# A Nanobody on a Flavodoxin-Family Protein: Reading the Interface One Change at a Time

## The target and its site

The target is a flavodoxin family protein from Fusobacteriaceae, and the sequence used here may be one domain of it. Flavodoxins are small proteins that typically carry electrons using a bound flavin cofactor.

Target sequence: MTDRTLVVYSSLTGNTKAVAEKIFDIIEGDKEIVSINNIKNVDTDNFQKIIIGFWVDKGTADKRTKDFIKTLSNKKIAFLGTLGADPESQHGNDVRERVSKLCSEKNTLLGGFLCRGKIDPKLVEKMGKFPFKLVHPLTPERLARIEAAKSHPNEKDFLEAQEYFKNIL

The binder is a nanobody, a single antibody domain that reaches its target mainly through three loops, CDR1, CDR2 and CDR3. Residues are numbered sequentially along each chain.

Starting binder sequence: QVQLVESGGGLVRPGGSLRLSCAASGSSITPFSMGWYRQAPGKQRELVARISRDGSTNYADSVKGRFTISRDNAKNAVYLQMNSLKPEDTAVYYCNAIFLGRHVLPYWGQGTQVTVSS

This is the structural model for those sequences.
């Protein structure tokens, strides 16, 4: 049985899609890439390696990604996630641990990579307006996080992701 | 960075017990999620048991109630106590460490053979 690689991504604003496509470019051998929206069109039984791209929602992978992982068993799984916070922060550590636990319950985890991505500009604009401004104030820490994320994902992020995945695939 | 060496495998009769040890070197296992996997001939590698950094455990259904994973961070070791062994437990058992730093980095031992036979 020849290992075939499937890349499945769930992307809200394009950040995850962009990184997933860069990772797809460096995969050697038989490979396919699909949005999670179209996963029904793919027979996952034909793939032994699955790379799963998600955006961070409520400190973990988004719901569609979590539901998809739960359908898998005896696969070699690697993940990539995008978030607005620093991947090395406690928030990033919590995401890595939660997703790693999920991916290793019925499968073999090959690795995982978190990448910073710009926060949705529409959400940032809303946060600066009444009433969200009064209820969810833009602290100096929040403003710094939003600013630091604006330039991400960038070419350095793509190269780091590609090198990481070359080493684990 | 971390090296993992399994020991404690061998030949045992059905119903017997074995204790596998995984000695880690080069780095402390404290920041790692640790686990045991196994692979029988012609089959895919499967999870047996996993123990998180906080001590919480997860077991494959086929081994629940019979196998116990534990970790001793001070001794830099992970153990798998295997009781009530069955022929279907015959496999090479691998120690696994998952580093939960900036990137998830998995490390594997070389494996130890467990054979359950009459």
């Amino acid at each position: 049985m020849t290992d075939r690689t499937l890349v499945v991504y769930s992307s809200l604003t394009g950040n995850t899609k962009a990184v997933a496509e860069k990772i797809f470019d460096i995969i050697e051998g038989d490979k396919e890439i699909v949005s999670i929206n179209n996963i029904k069109n793919v027979d996952t039984d034909n793939f032994q390696k699955i790379i799963i791209g998600f955006w961070v929602d409520k400190g973990t992978a988004d719901k569609r990604t979590k539901d998809f992982i739960k359908t898998l068993s005896n696969k070699k799984i690697a993940f990539l996630g995008t978030l607005g916070a620093d991947p090395e922060s406690q928030h990033g550590n919590d995401v890595r641990e939660r997703v790693s636990k999920l991916c290793s319950e019925k499968n073999t985890l090959l690795g995982g990579f978190l990448c910073r991505g710009k926060i949705d500009p529409k959400l940032v604009e809303k946060m600066g307006k009444f009433p969200f401004k009064l209820v969810h104030p833009l602290t100096p820490e929040r403003l710094a996080r939003i600013e630091a994320a604006k330039s991400h994902p960038n070419e350095k992020d793509f190269l780091e992701a590609q090198e990481y995945f070359k080493n684990i695939l | 960075q971390v090296q993992l060496v399994e020991s404690g495998g061998g030949l045992v009769r059905p119903g017997g017990s074995l204790r596998l040890s995984c000695a880690a070197s080069g780095s402390s296992i404290t920041p790692f999620s640790m686990g045991w996997y196994r692979q029988a001939p012609g089959k895919q590698r499967e999870l047996v048991a996993r123990i998180s950094r906080d001590g919480s455990t997860n077991y494959a259904d086929s081994v629940k109630g019979r196998f116990t994973i534990s970790r001793d961070n001070a001794k830099n070791a992970v153990y798998l106590q295997m009781n009530s062994l069955k022929p279907e437990d015959t496999a090479v058992y691998y120690c696994n460490a998952i580093f939960l730093g900036r990137h998830v980095l998995p490390y594997w031992g070389q494996g130890t053979q467990v054979t359950v036979s009459s």

Structures and binding effects alike are computed here, not measured.

The site mixes two surfaces. One is helical and rich in charge, with Arg96, Glu97, Lys101 and Glu105 of the target. The other is more hydrophobic, formed by Phe79, Leu109, Leu110 and the strand residues Gly111, Gly112 and Phe113. In the starting model, the binder's CDR2 faces the charged helix, while CDR3 covers the hydrophobic part and also pairs its Arg102 with the target's Glu88.

Each mutant below is compared with the parent sequence, meaning the best design up to that point.

## CDR2 over the charged helix

What happens if the binder's Arg53 becomes phenylalanine, Arg53Phe? This CDR2 arginine forms a salt bridge with the target's Glu97.

Prediction: the change weakens binding, and the parent sequence stays as it was. The mutant's placement on the target is too uncertain to list new contacts. A likely reason is charge: phenylalanine is neutral and cannot replace arginine's salt bridge to an acidic residue.

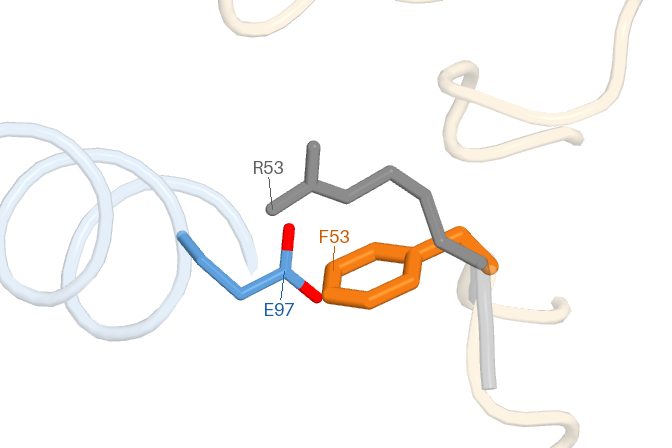
Close-up of Arg53Phe with the target's Glu97, the old side chain in gray, the new one in orange and the target in blue. These views use one predicted model apiece and draw its polar contacts as dashes; a bond that most other predictions lack is treated as absent in the text.

One position earlier in CDR2, Ser52 only grazes the target's Lys101. How does Ser52Asn, which swaps a small polar side chain for a larger polar one, compare?

Prediction: the change is advantageous, and Ser52Asn joins the parent sequence. The modelled contact with Lys101 remains slight, so the contacts alone do not account for the gain. Perhaps asparagine's polar amide simply suits the neighborhood of a charged lysine.

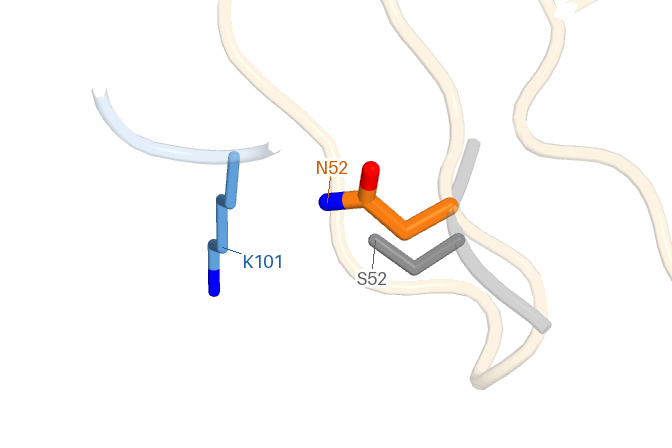
Close-up of Ser52Asn beside the target's Lys101.

## CDR3 on the strand, and CDR2 beside it

Gly101 in CDR3 has no side chain, yet its backbone hydrogen-bonds to the target's Arg96. Does Gly101Gln, which adds a long polar side chain, help or hurt?

Prediction: affinity is lower, and the parent sequence is kept. No reliable set of contacts emerges for the glutamine. The inference is that a side chain here costs the loop some of glycine's flexibility, which may help it present its backbone to Arg96.

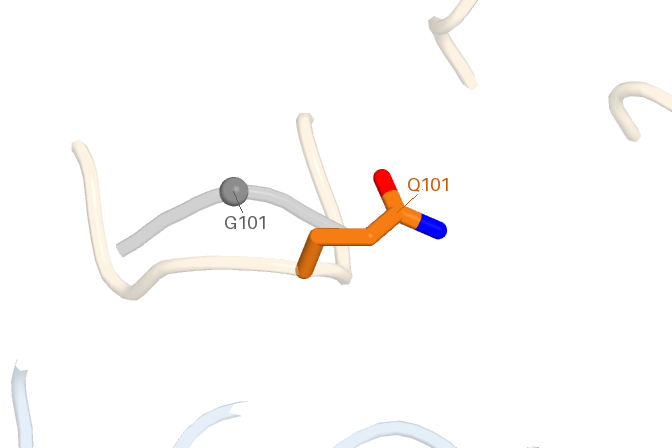
Close-up of Gly101Gln, where no target residue is close enough to be drawn.

Val104 sits at the heart of CDR3. Its side chain lies against the target's Phe79, Arg96, Leu109, Gly111 and Gly112, and its backbone hydrogen-bonds with the backbone of Gly112 and also to Tyr164. What does one extra carbon do in Val104Leu?

Prediction: the change is severely damaging, and the parent sequence does not move. The model loses confidence in how the mutant sits, so the fate of each contact is unknown. Since leucine is just as hydrophobic, size is the likelier problem: a residue touching so many neighbors may have little room to grow.

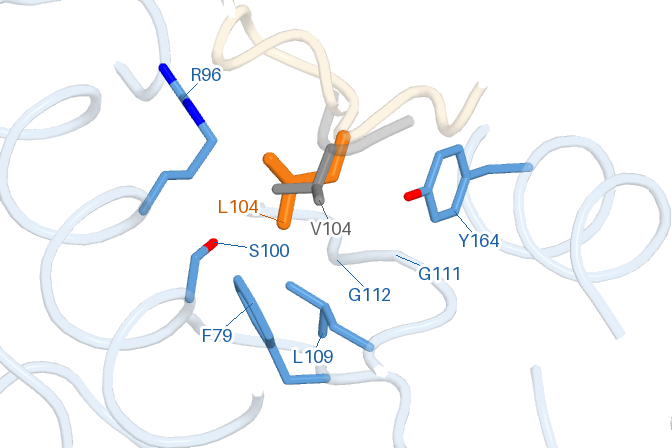
Close-up of Val104Leu with the target's Phe79, Arg96, Ser100, Leu109, Gly111, Gly112 and Tyr164.

Back in CDR2, Ser56 makes only marginal contact with the target's Lys101. Would the hydrophobic side chain of Ser56Ile gain a better hold?

Prediction: binding is weakened by a wide margin, and serine stays. The isoleucine's position cannot be read with confidence. A plausible reason is polarity, because a bulky hydrocarbon has little to offer a charged lysine.

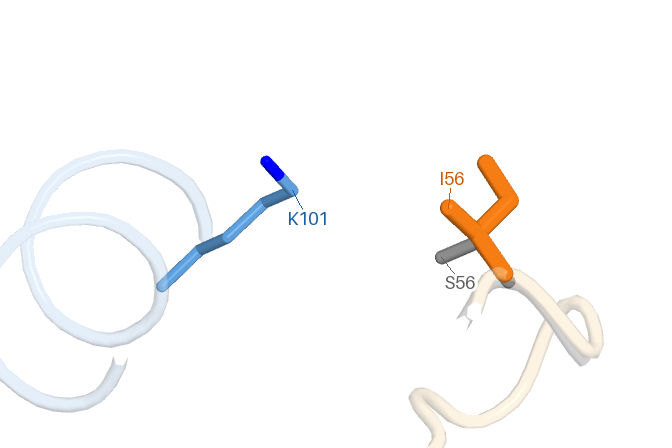
Close-up of Ser56Ile near the target's Lys101.

Near the end of CDR3, Pro106 rests on the target's Leu110. Could the large aromatic ring of Pro106Phe cover more of this hydrophobic patch?

Prediction: affinity is far lower, and proline is retained. The mutant has no dependable modelled placement. Phenylalanine is hydrophobic enough for a leucine neighbor, so its bulk is the more likely fault.

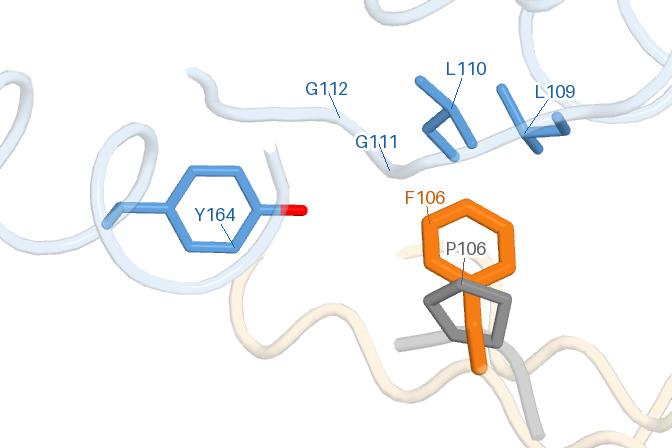
Close-up of Pro106Phe, the mutant laid onto the earlier design's pose, with the target's Leu109, Leu110, Gly111, Gly112 and Tyr164.

His103, also in CDR3, lies against two aromatic residues of the target, Phe113 and Tyr164. What does His103Tyr do, exchanging one ring for another?

Prediction: the mutant binds more strongly than its parent, so His103Tyr is carried forward alongside Ser52Asn. Tyrosine touches the same two residues as histidine did, so the contact list does not explain the improvement. One inference is that tyrosine's larger aromatic ring suits aromatic company better.

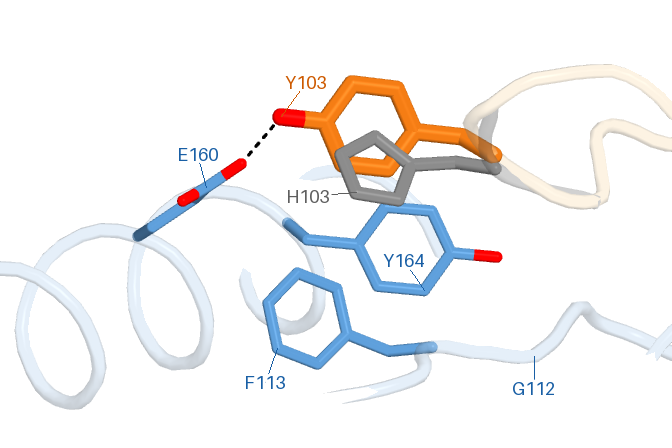
Close-up of His103Tyr with the target's Gly112, Phe113, Glu160 and Tyr164.

Ser56 still brushes the target's Lys101. If polarity matters there, how does the polar but larger Ser56Asn fare?

Prediction: the change is damaging, though the drop is smaller than the one computed for isoleucine, and the parent sequence is unchanged. Asparagine keeps no lasting contact with the target, and the binder's nearby Asn58 no longer packs against Glu105. Polarity alone therefore seems insufficient, and the added size may disturb this part of the loop.

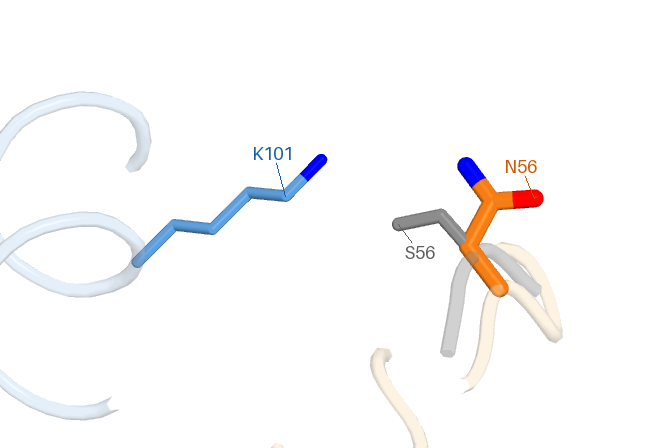
Close-up of Ser56Asn near the target's Lys101.

Gly101 continues to offer its backbone to the target's Arg96. Is Gly101Ser, with a much smaller side chain than glutamine, a gentler substitution?

Prediction: it is strongly damaging, and glycine remains. Once more the modelled placement is too unsure to trace contacts. Because serine is small, bulk is a poor explanation; the loss of glycine's special flexibility fits both mutants at this position.

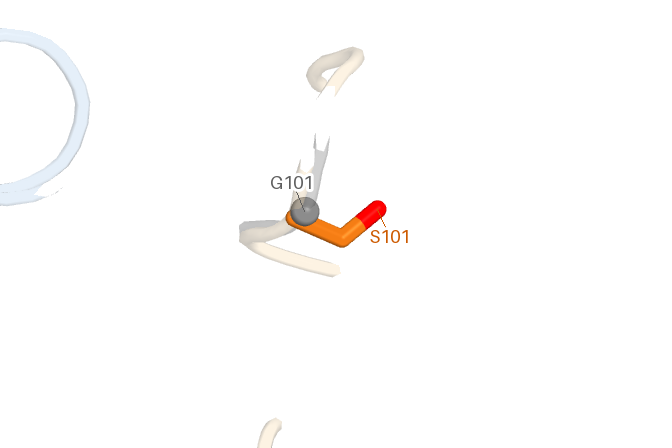
Close-up of Gly101Ser, where no target residue is close enough to be drawn.

## CDR1 at the helix, and the loops around it

Phe32 in CDR1 makes no lasting contact with the target. What follows from Phe32Leu, which trades an aromatic ring for a smaller, flexible hydrophobic chain?

Prediction: affinity is far higher, and the parent sequence now carries Ser52Asn, His103Tyr and Phe32Leu. The leucine packs against the target's Glu97 and Ser100. Elsewhere in the binder, Asp54 gains a salt bridge with Lys101, Leu100 reaches Arg96, and Leu47 shifts from Glu105 to Lys106. There are losses too: Asn58's hydrogen bond to the backbone of Glu105, and Val104's backbone pairing with Gly112. The smaller side chain may let the binder settle closer to the helix, but the contacts cannot say which gain matters most.

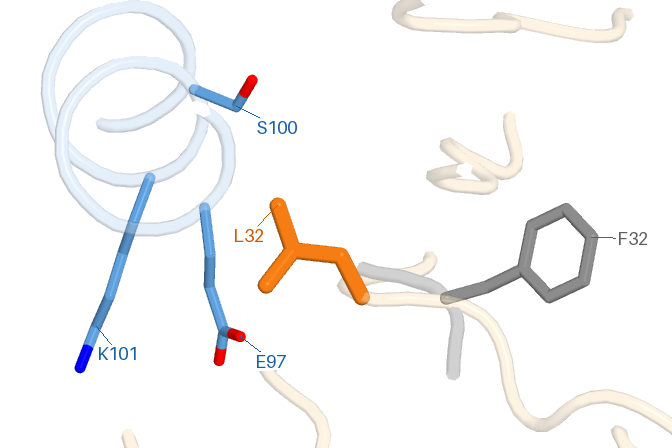
Close-up of Phe32Leu, the old binder laid onto the new pose, with the target's Glu97, Ser100 and Lys101.

Pro106 still packs on the target's Leu110. Can the compact, hydrophobic side chain of Pro106Val stand in for it?

Prediction: the change is tolerated, with affinity about equal, and proline is kept. Valine only skims Leu109, Leu110 and Gly111. Val104 loses its packing on Leu109 but regains its backbone pairing with Gly112, while Leu32 adds contact with Lys101. These gains and losses may roughly cancel.

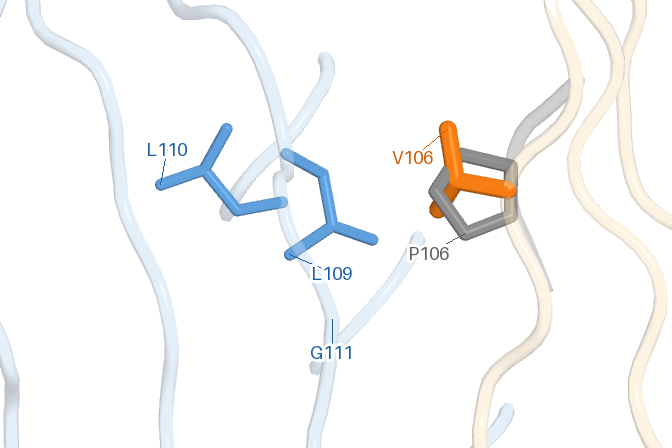
Close-up of Pro106Val with the target's Leu109, Leu110 and Gly111.

Ser56 remains at the edge of the target's Lys101. How does Ser56Thr behave, keeping the hydroxyl and adding one methyl group?

Prediction: binding is essentially unchanged, and the parent sequence keeps its serine. Threonine grazes Lys101 just as serine did. It stays small and polar, which probably explains why so little changes.

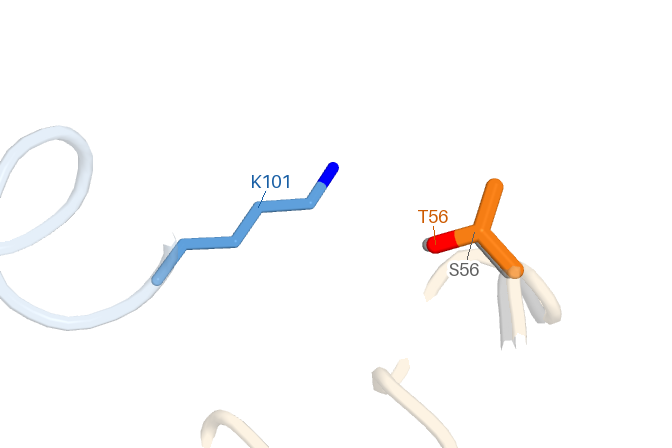
Close-up of Ser56Thr near the target's Lys101.

In the current parent, Asn52 packs on the target's Lys101. Would Asn52Trp, with its broad aromatic surface, build on that contact?

Prediction: the change is severely damaging, and asparagine stays. Tryptophan does touch both Ser100 and Lys101, and two hydrogen bonds return, from Asn58 to the backbone of Glu105 and between the backbones of Val104 and Gly112. However, Leu32 loses its packing on Glu97 and Ser100, and Leu47 leaves Lys106. The bulky ring probably crowds out the neighboring contacts.

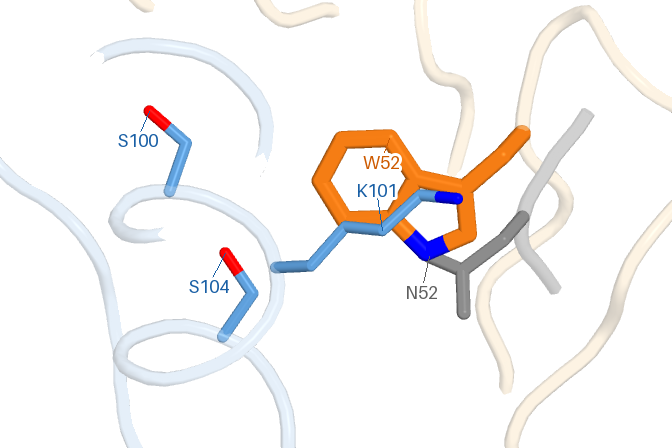
Close-up of Asn52Trp with the target's Ser100, Lys101 and Ser104.

Ser28 in CDR1 has no lasting contact with the target. Does Ser28Thr, a small increase in size, make any difference?

Prediction: it is neutral, and the parent sequence is retained. Threonine makes no lasting contact either. A modest change away from the target would be expected to have little effect.

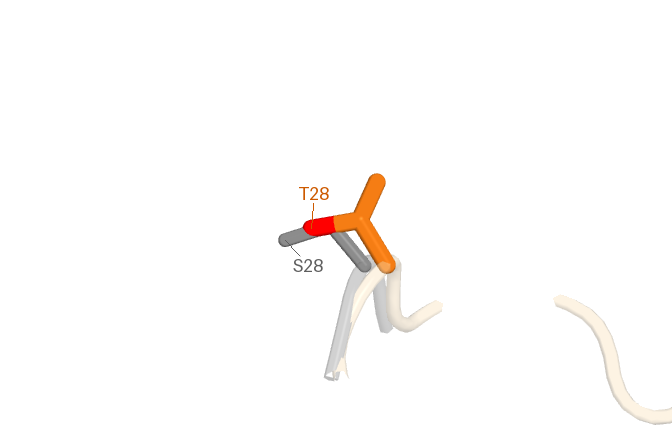
Close-up of Ser28Thr, where no target residue is close enough to be drawn.

Pro106 packs on Leu110 as before. Where does Pro106Leu fall, being hydrophobic like valine but longer?

Prediction: binding is weakened greatly, and proline stays. The leucine cannot be placed with confidence. Size is again the simplest inference, since both larger side chains tried here fare badly while compact valine does not.

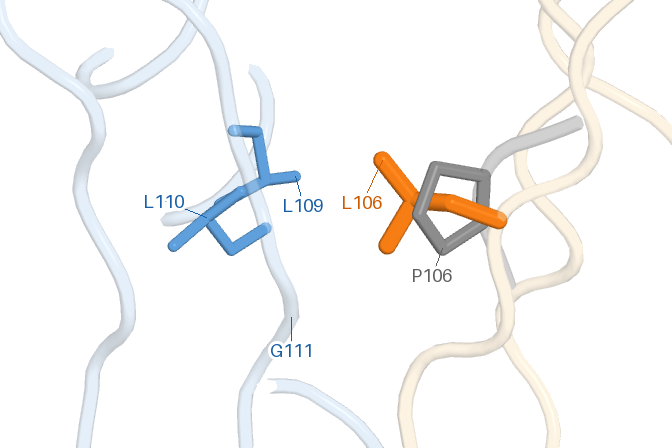
Close-up of Pro106Leu with the target's Leu109, Leu110 and Gly111.

## The best design and what this target wants

The best design overall carries Phe32Leu, Ser52Asn and His103Tyr, and its predicted affinity is far higher than that of the starting binder.

Final binder sequence: QVQLVESGGGLVRPGGSLRLSCAASGSSITPLSMGWYRQAPGKQRELVARINRDGSTNYADSVKGRFTISRDNAKNAVYLQMNSLKPEDTAVYYCNAIFLGRYVLPYWGQGTQVTVSS

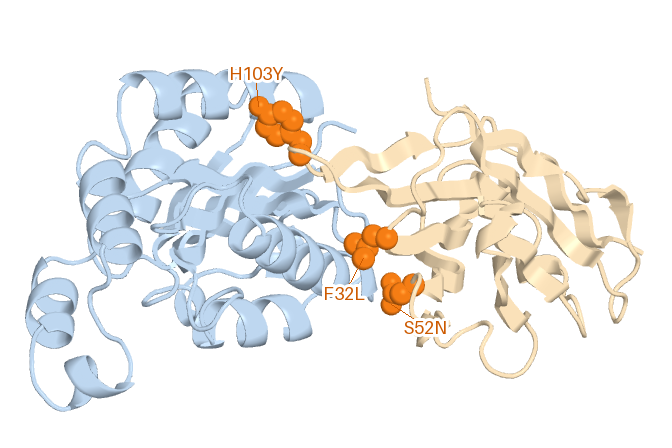
The whole final complex, target in pale blue and binder in pale orange, with the changed side chains at positions 32, 52 and 103 as orange spheres.

On the charged helix, the predictions favor complementary charge and modest size. Position 53 wants arginine for the target's Glu97; the one neutral replacement tried is damaging. Position 52 does best with asparagine near Lys101, while tryptophan costs more than its extra contact returns. Position 56 wants to stay small and polar: serine and threonine are equivalent, but asparagine and especially isoleucine are worse. Position 32 favors leucine over phenylalanine, although that benefit comes with shifts across the interface. The final model also pairs Asp54 with Lys101, and Arg102 with Glu88 and Glu160, but neither binder residue was varied.

On the hydrophobic side, fit appears to matter more than added bulk. Position 104 wants valine, and even leucine is too much. Position 106 accepts proline or valine but neither leucine nor phenylalanine. Position 103 favors an aromatic side chain against Phe113 and Tyr164, with tyrosine ahead of histidine. Position 101 should remain glycine, as both side chains tried there are damaging.

The main things to avoid are breaking the Arg53 salt bridge, enlarging tightly packed CDR3 residues, and judging a change by its own contacts alone. Asn52Trp gains a contact and still loses heavily in the prediction. Some tests were made before Phe32Leu entered the parent sequence and others after it, so comparisons between them carry some doubt.